The target was mouse ubiquitin-like protein 3, with the sequence: MSSHVPADMINLRLILVSGKTKEFLFSPNDSASDIAKHVYDNWPMDWEEEQVSSPNILRLIYQGRFLHGNVTLGALKLPFGKTTVMHLVARETLPEPNSQGQRNREKTGESNCC

The starting binder was a 123-residue nanobody, with the sequence: EVQLVESGGGLVKPGGSLRLSCAASGFTISDYFMAWFRQAPGKEREFVSAIIPDDLEKYARSVKGRFTISRDNAKNSLYLQMNSLRAEDTAVYYCAAIDPRRINYYYGGINYWGQGTLVTVSS

Predicted starting complex, target first:
């Protein structure tokens, strides 16, 4: 259904690694962080299994690369009036230590090894 | 031409382990998101695990803590170590690849599938 993407907006189809998708409209001035916050605040009902605890852990991936939070859609020169596909993923792990120097499990960030 | 060939499936008792392999050809797996899906009899194909950029690993809740995904870029291969297997893990397991530049959203974003390898967990 749906149809027309306004001439001054960008339609993003966000895909989860599980294969679920949802479309959202954004302006060229929206940054990756703005997008993550908007999606968190408007979380689709059928994405319940993938629900996250904070927008701060959501990341966008475009053309195989994570977007910095301050990158705007306008900076990516995405086409207006067409759909652009990105992955939305959650990064729930603690910041990774400098190269896995080998460590027992820690109480926080339990997926430290393997 | 892209090919994904799974191996390592078989019959195993509950509590046992198996290691699945997926040999990729026609592309470099480090450029792709790589994933495992499974399909049990009478059920829809479901997500199991994936490796995405920065080697971030994602797992379905039903397998987290028991399964470990990994890859070997030099061998262009993806692996799934399955421990503490249960009867509900019985399924055909599929290797999957997602080209982040050519996402095909009609198929849940998966560009390529392997033929599958059968894992049966039974006493």
């Amino acid at each position: 259904m749906s149809s027309h993407v306004p001439a001054d907006m960008i339609n993003l189809r966000l895909i989860l690694v599980s294969g679920k998708t949802k479309e959202f409209l954004f302006s060229p001035n929206d940054s990756a962080s703005d997008i993550a916050k908007h999606v968190y605040d408007n979380w689709p009902m059928d994405w319940e299994e993938e629900q996250v605890s904070s927008p701060n852990i959501l990341r966008l991936i475009y053309q195989g690369r994570f977007l910095h939070g301050n990158v705007t859609l306008g900076a990516l020169k995405l086409p207006f009036g067409k759909t652009t596909v990105m992955h939305l993923v959650a990064r729930e792990t603690l910041p990774e230590p400098n190269s896995q120097g080998q460590r027992n499990r820690e109480k926080t960030g339990e997926s430290n090894c393997c | 031409e892209v090919q994904l060939v799974e191996s390592g499936g078989g019959l195993v008792k509950p509590g046992g382990s198996l290691r699945l392999s997926c040999a990729a050809s026609g592309f470099t797996i480090s450029d792709y998101f790589m994933a495992w899906f499974r399909q049990a009899p009478g059920k829809e194909r479901e997500f199991v695990s994936a490796i995405i950029p920065d080697d971030l690993e994602k797992y379905a809740r039903s397998v987290k803590g028991r399964f470990t995904i990994s890859r070997d870029n030099a061998k262009n291969s993806l692996y799934l170590q399955m421990n503490s297997l249960r009867a509900e893990d019985t399924a055909v397991y599929y290797c999957a690849a997602i080209d982040p530049r050519r996402i095909n959203y009609y198929y849940g974003g998966i560009n390529y599938w392997g033929q599958g390898t059968l894992v049966t967990v039974s006493s």

The site lay across the target's β-sheet, where Val17, Ile61, Val85, His87 and Val89 formed a largely nonpolar surface, bordered by Arg13, Arg91 and the loop from Gln63 to Phe66. The nanobody met it with all three complementarity-determining regions (CDRs) and part of its framework. Residues are numbered sequentially along each chain, not by an antibody scheme.

Every structure and binding outcome described here was computed, not measured. Each variant was made from, and compared with, the best design so far, termed the reference.

The first variant combined P53L and Y105S, which were predicted to enhance affinity greatly. In CDR2, Pro53 had rested on target Ile61 and Phe66; leucine kept both and reached Gly64 and Arg65, plausibly fitting the loop more fully. In CDR3, Ser105 retained a hydrogen bond to target Arg13 and packed against Val85 instead of that arginine. The pose shifted, and this comparison alone could not divide the credit. Both edits were carried forward.

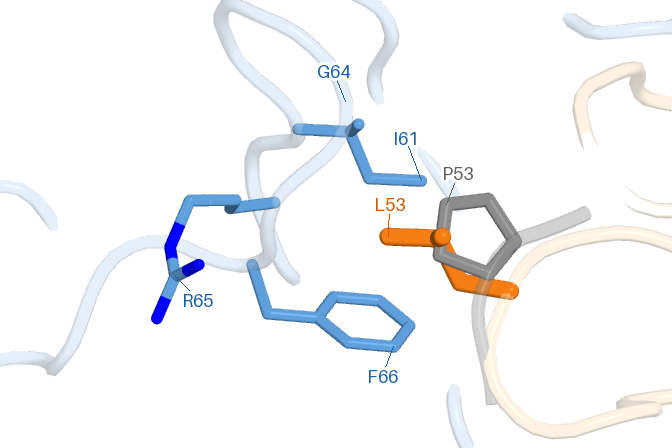
P53L beside target Ile61, Gly64, Arg65 and Phe66, with the old side chain gray, the new one orange and target residues blue. Each close-up shows one of several predicted models, with close polar atoms joined by dashes; the text follows the consensus of the predictions, so the two can differ.

With L53S and L56N, the binder was expected to bind far less tightly. Leu53 had covered target Ile61 and the adjoining loop, and Leu56 had lain against target Arg91. Once both were polar, no reliable pose emerged, suggesting that CDR2 needed at least some of this hydrophobic surface.

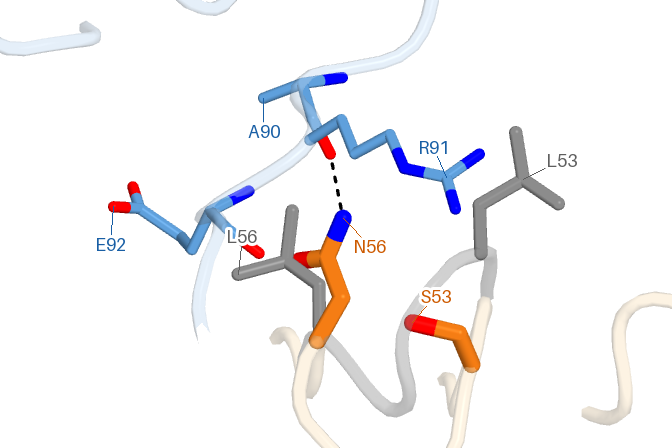
L56N and L53S near target Ala90, Arg91 and Glu92, with the old binder overlaid on the new pose.

Following K58W, the binder was predicted to bind much more weakly. Lys58 had donated a hydrogen bond to the backbone of target Ala90, whereas tryptophan only packed against Val17, Val89 and Ala90. The binder shifted, separating its Leu53 from target Ile61 and breaking the salt bridge from its Asp54 to target Arg91. The bulky ring apparently displaced better interactions than it supplied.

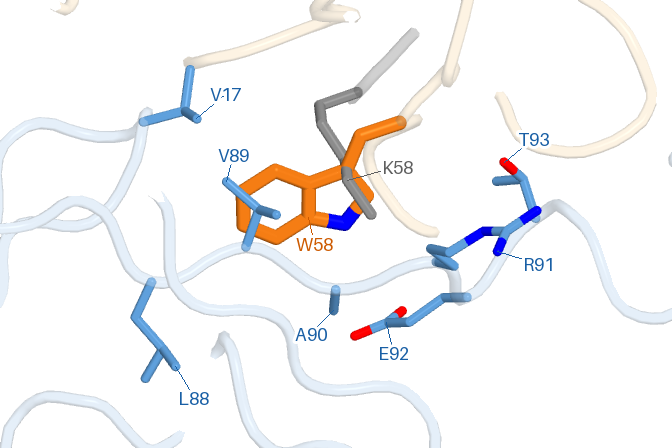
K58W among target Val17 and residues Leu88 to Thr93.

The I103T variant, modelled in complex with the target, seemed little different as a binder. Ile103 had lain on target Val85, Met86 and His87. In a shifted pose, threonine met Tyr62 and Gln63 and formed a backbone hydrogen bond with Val85, perhaps offsetting the lost nonpolar packing. The reference kept isoleucine.

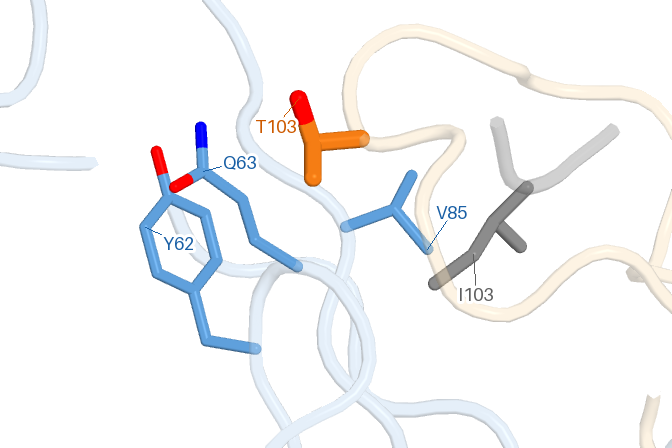
I103T near target Tyr62, Gln63 and Val85, with the old binder overlaid on the new pose.

The D99N, N104Y and Y106H edits together were roughly neutral for predicted affinity. None of these CDR3 positions held a steady contact with the target before or after, and a shift in pose merely rearranged the packing of their neighbours. The reference stood.

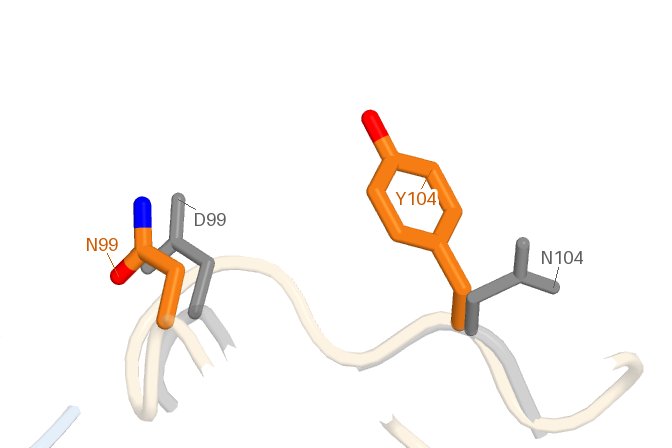
N104Y and D99N, with no target residue near enough to draw.

With F33H and P100T, much looser binding was expected. In CDR1, Phe33 had spanned target Ile61 and His87, but the more polar histidine reached only Ile61. Thr100 touched both and hydrogen-bonded to the backbone of target Gly64, where proline had packed. As the pose moved, however, binder Ile103 lost target His87, and binder Ser105 lost Arg13 and Val85. Poorer coverage of the sheet was a likely cause.

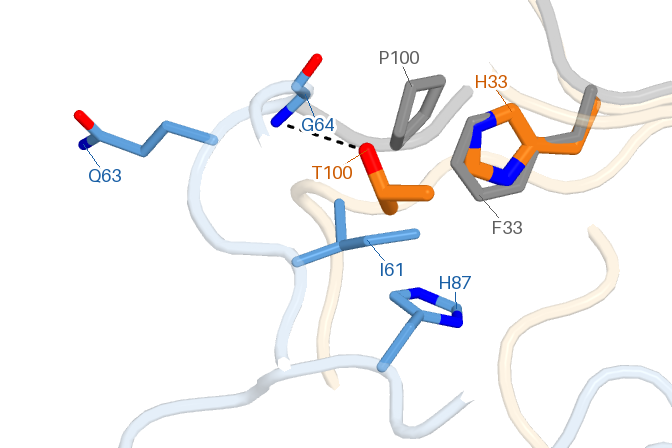
P100T and F33H beside target Ile61, Gln63, Gly64 and His87.

Following the reversion S105Y, the modelled binder held the target more weakly. Tyrosine made more contacts than serine, adding a hydrogen bond to target Glu23 and packing on Arg13 and Thr83, but the pose shifted and binder Leu56 left target Arg91. This isolated a benefit of Ser105, possibly because a small side chain let the rest of the interface settle.

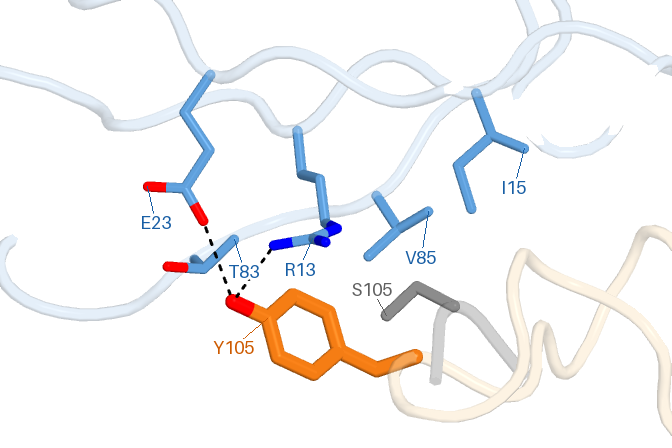
S105Y among target Arg13, Ile15, Glu23, Thr83 and Val85.

The variant carrying L53M, E57T and K58N appeared, when modelled, to be a far weaker binder. Met53 kept target Ile61 and Phe66 but lost Gly64 and Arg65. Thr57 gained hydrogen bonds to the backbone of target Glu92, and Asn58 preserved the bond to Ala90. These evidently did not compensate for a shift that parted binder Phe33 from target Ile61 and binder Asp54 from target Arg91.

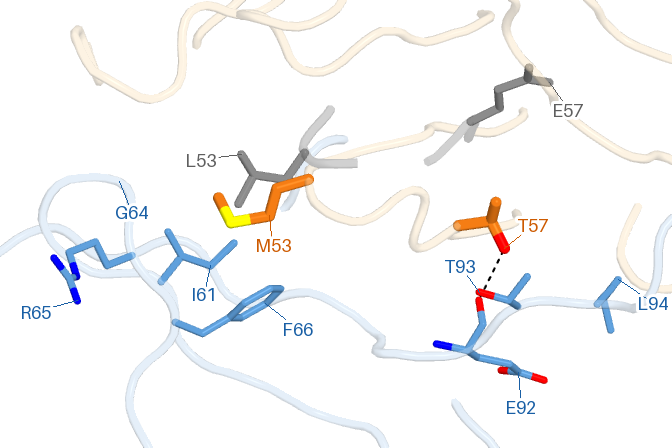
L53M and E57T beside target Ile61, Gly64 to Phe66, and Glu92 to Leu94.

The D99N, R102K and Y106H edits slightly enhanced predicted affinity, and all three entered the reference. Neither the old nor the new residues touched the target steadily, so contacts did not explain the gain. D99N and Y106H had been neutral alongside N104Y, but that comparison did not isolate R102K.

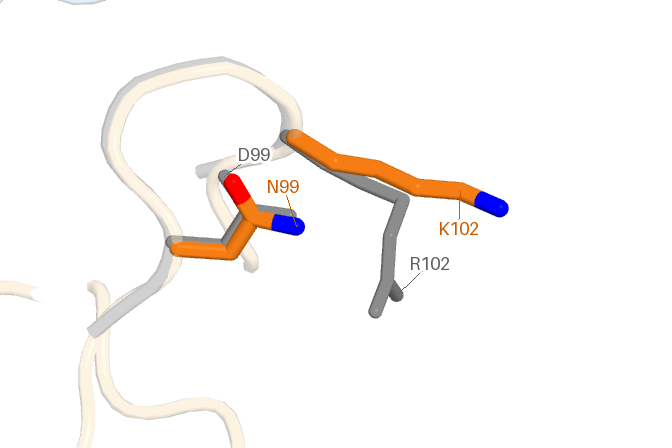
D99N and R102K, with no target residue within drawing distance.

With L53Y and D54Y, the binder was expected to bind far less tightly. Tyr53 hydrogen-bonded to the backbone of target Gly64 but gave up leucine's contacts with Ile61 and Arg65. Tyr54 packed against target Phe66, Arg91 and Pro95, yet had no charge to pair with the arginine. Two large rings seemed a poor exchange for a fitted leucine and a salt bridge.

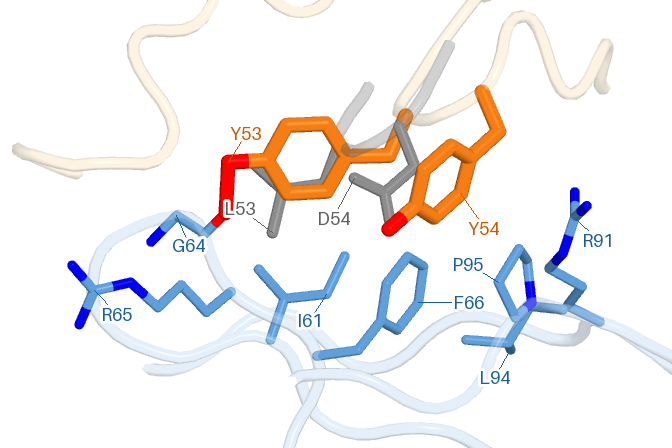
L53Y and D54Y beside target Ile61, Gly64 to Phe66, Arg91, Leu94 and Pro95.

Following D54G, E57I and N104Y, computed binding was much weaker. Glycine removed the salt bridge to target Arg91, while Ile57 found target Glu96 and Tyr104 only grazed target Ile15. In the altered pose, binder Ile52 also lost target Val89. The missing charge pair may have mattered most, although the edits were not separated.

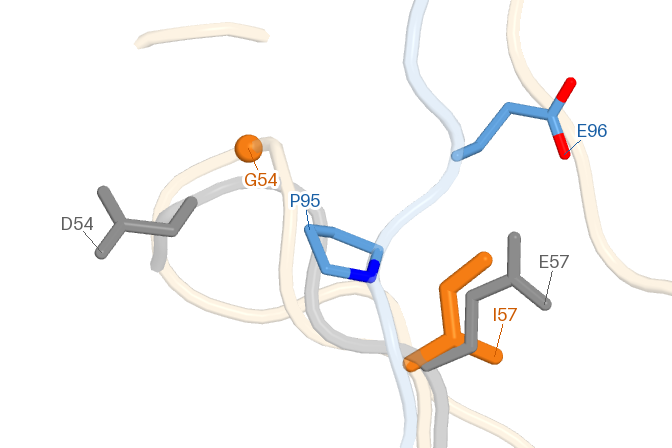
E57I and D54G near target Pro95 and Glu96, with the old binder overlaid on the new pose.

The D54L and G108H variant was seemingly a weaker binder in the modelled complex. Leu54 traded the salt bridge with target Arg91 for contacts with Phe66, Lys107 and Glu110, and His108 settled on target Gly19, which glycine had only brushed. Binder Leu56 also lost Arg91. New contacts with the target's C-terminal tail apparently could not replace the hold on this arginine.

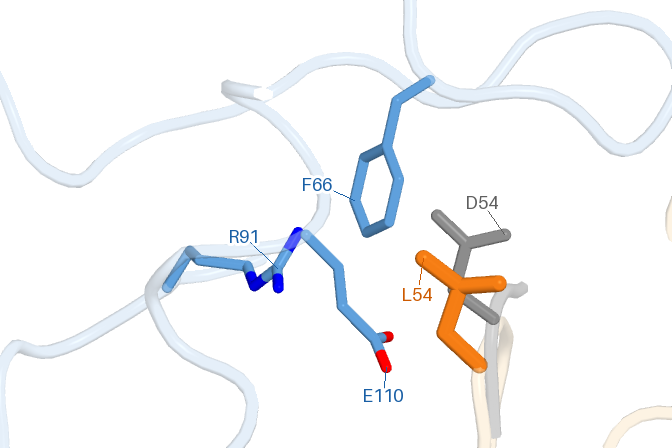
D54L beside target Phe66, Arg91 and Glu110.

The Y107R edit enhanced predicted affinity and was carried forward. Neither side chain contacted the target steadily, but elsewhere binder Arg61 gained a hydrogen bond to the backbone of target Glu48, and binder Ile103 reached target Ile15. The benefit was presumably indirect, and its mechanism remained unclear.

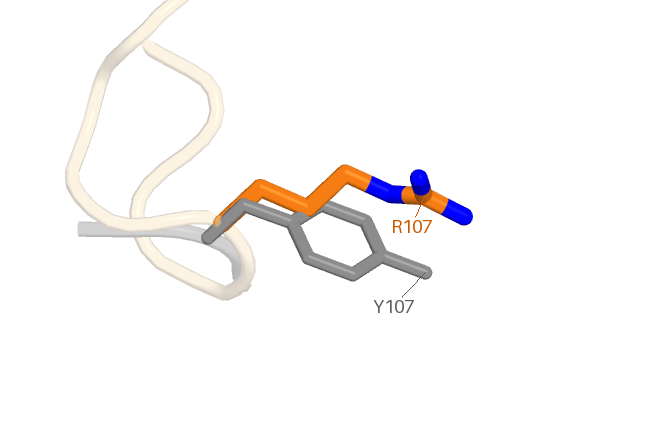
Y107R, with no target residue close enough to show.

With R101N and I103M, far looser binding was expected. Arg101 had lain along target Gln63, which the shorter asparagine scarcely reached. Met103 kept target Val85 and His87 but exchanged Ile15 for Met86. Across the interface, binder Asp54 paired with target Lys107 in place of Arg91. Either edit could have been responsible.

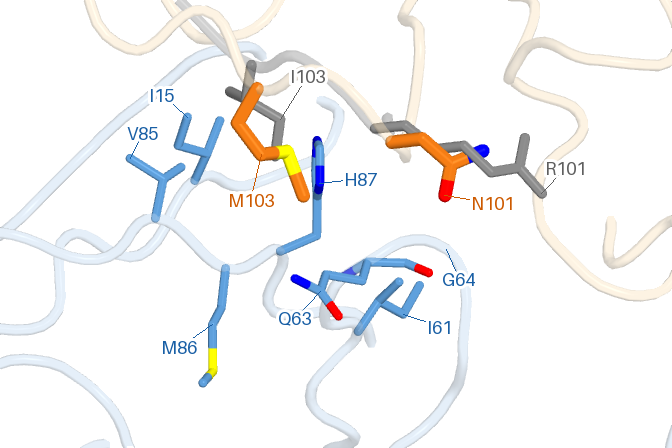
I103M and R101N among target Ile15, Ile61, Gln63, Gly64, and Val85 to His87.

Following P100Q and H106Q, the binder was predicted to bind about as strongly as before. Gln100 sat against target Gly64 as proline had, while Gln106 lacked the hydrogen bond that His106 by then made to target Arg13. That bond therefore seemed dispensable, though neither edit was retained.

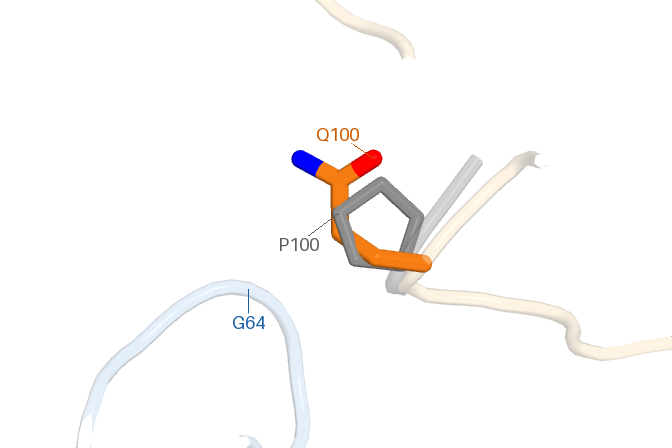
P100Q beside target Gly64.

The variant with A50Y, L53Y and G109V was modelled as a far weaker binder. Tyr50 engaged target Val17, Val89 and Ala90, and Val109 met target Ile15 and Gly19, where their small predecessors had made only glancing contact. Tyr53 again lost target Ile61 and Arg65, however, and binder Phe47 and Asp54 lost Val17 and Arg91, respectively. The added bulk probably crowded out established interactions.

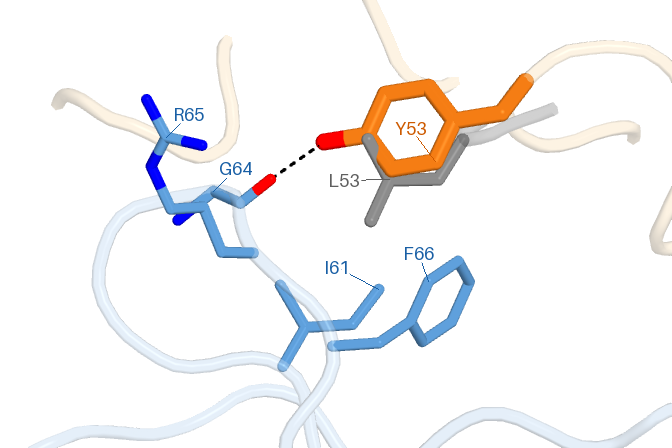
L53Y beside target Ile61, Gly64, Arg65 and Phe66.

The D54E, I98G and P100H edits reduced predicted affinity. Glu54 preserved the salt bridge to target Arg91, His100 added a backbone hydrogen bond to target Gly64, and Gly98 lost only a marginal contact with target His87. These local changes explained little. The cost may have arisen elsewhere, as binder Phe33 left target Ile61 and binder Arg61 lost hydrogen bonds to target Glu48 and Glu49.

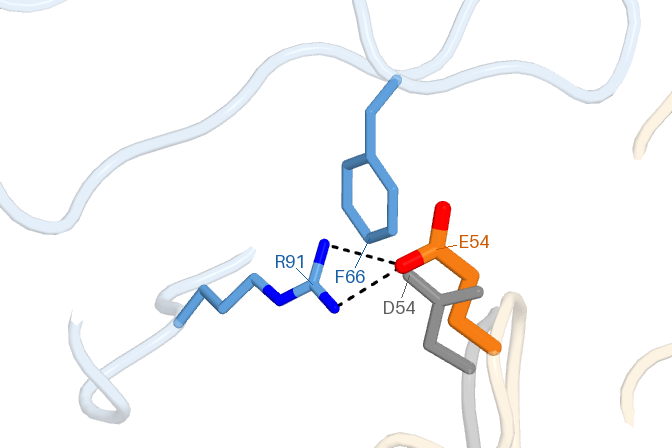
D54E beside target Phe66 and Arg91.

The best design overall carried P53L, D99N, R102K, Y105S, Y106H and Y107R. Its interface was modelled with confidence, and it was predicted to bind far more strongly than the starting nanobody.

Its sequence was: EVQLVESGGGLVKPGGSLRLSCAASGFTISDYFMAWFRQAPGKEREFVSAIILDDLEKYARSVKGRFTISRDNAKNSLYLQMNSLRAEDTAVYYCAAINPRKINSHRGGINYWGQGTLVTVSS

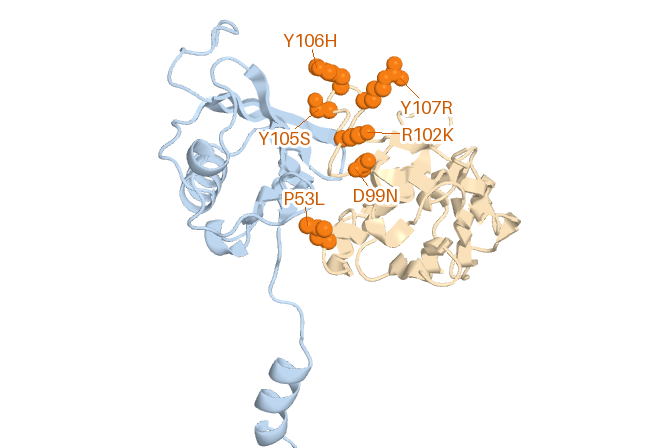
The final complex, with the target pale blue, the binder pale orange and side chains that differ from the start as orange spheres.

Taken together, the predictions favored a binder that covered the target's sheet with hydrophobic side chains: Phe33 on target Ile61 and His87, Phe47 on Val17, Ile52 on Val89, and Ile103 on Ile15, Val85 and His87, although threonine was tolerated at 103. In CDR2 they favored leucine at 53 to fit target Ile61 and the Gly64 to Phe66 loop, aspartate at 54 and leucine at 56 to hold target Arg91, and a slender hydrogen-bond donor, lysine, at 58 for the backbone of target Ala90. At the margins, binder Arg61 bonded to the backbone of target Glu48 and Glu49, and a small polar residue at 105 suited target Arg13. Arginine was preferred to tyrosine at binder position 107 despite making no steady contact.

The predictions disfavored large aromatic residues at binder positions 58 and 105, and every variant that replaced Leu53 or Asp54, though those edits always came with others. Additional contacts were a poor guide to predicted affinity, and tended not to pay when they disturbed the packing on the sheet or the hold on target Arg91.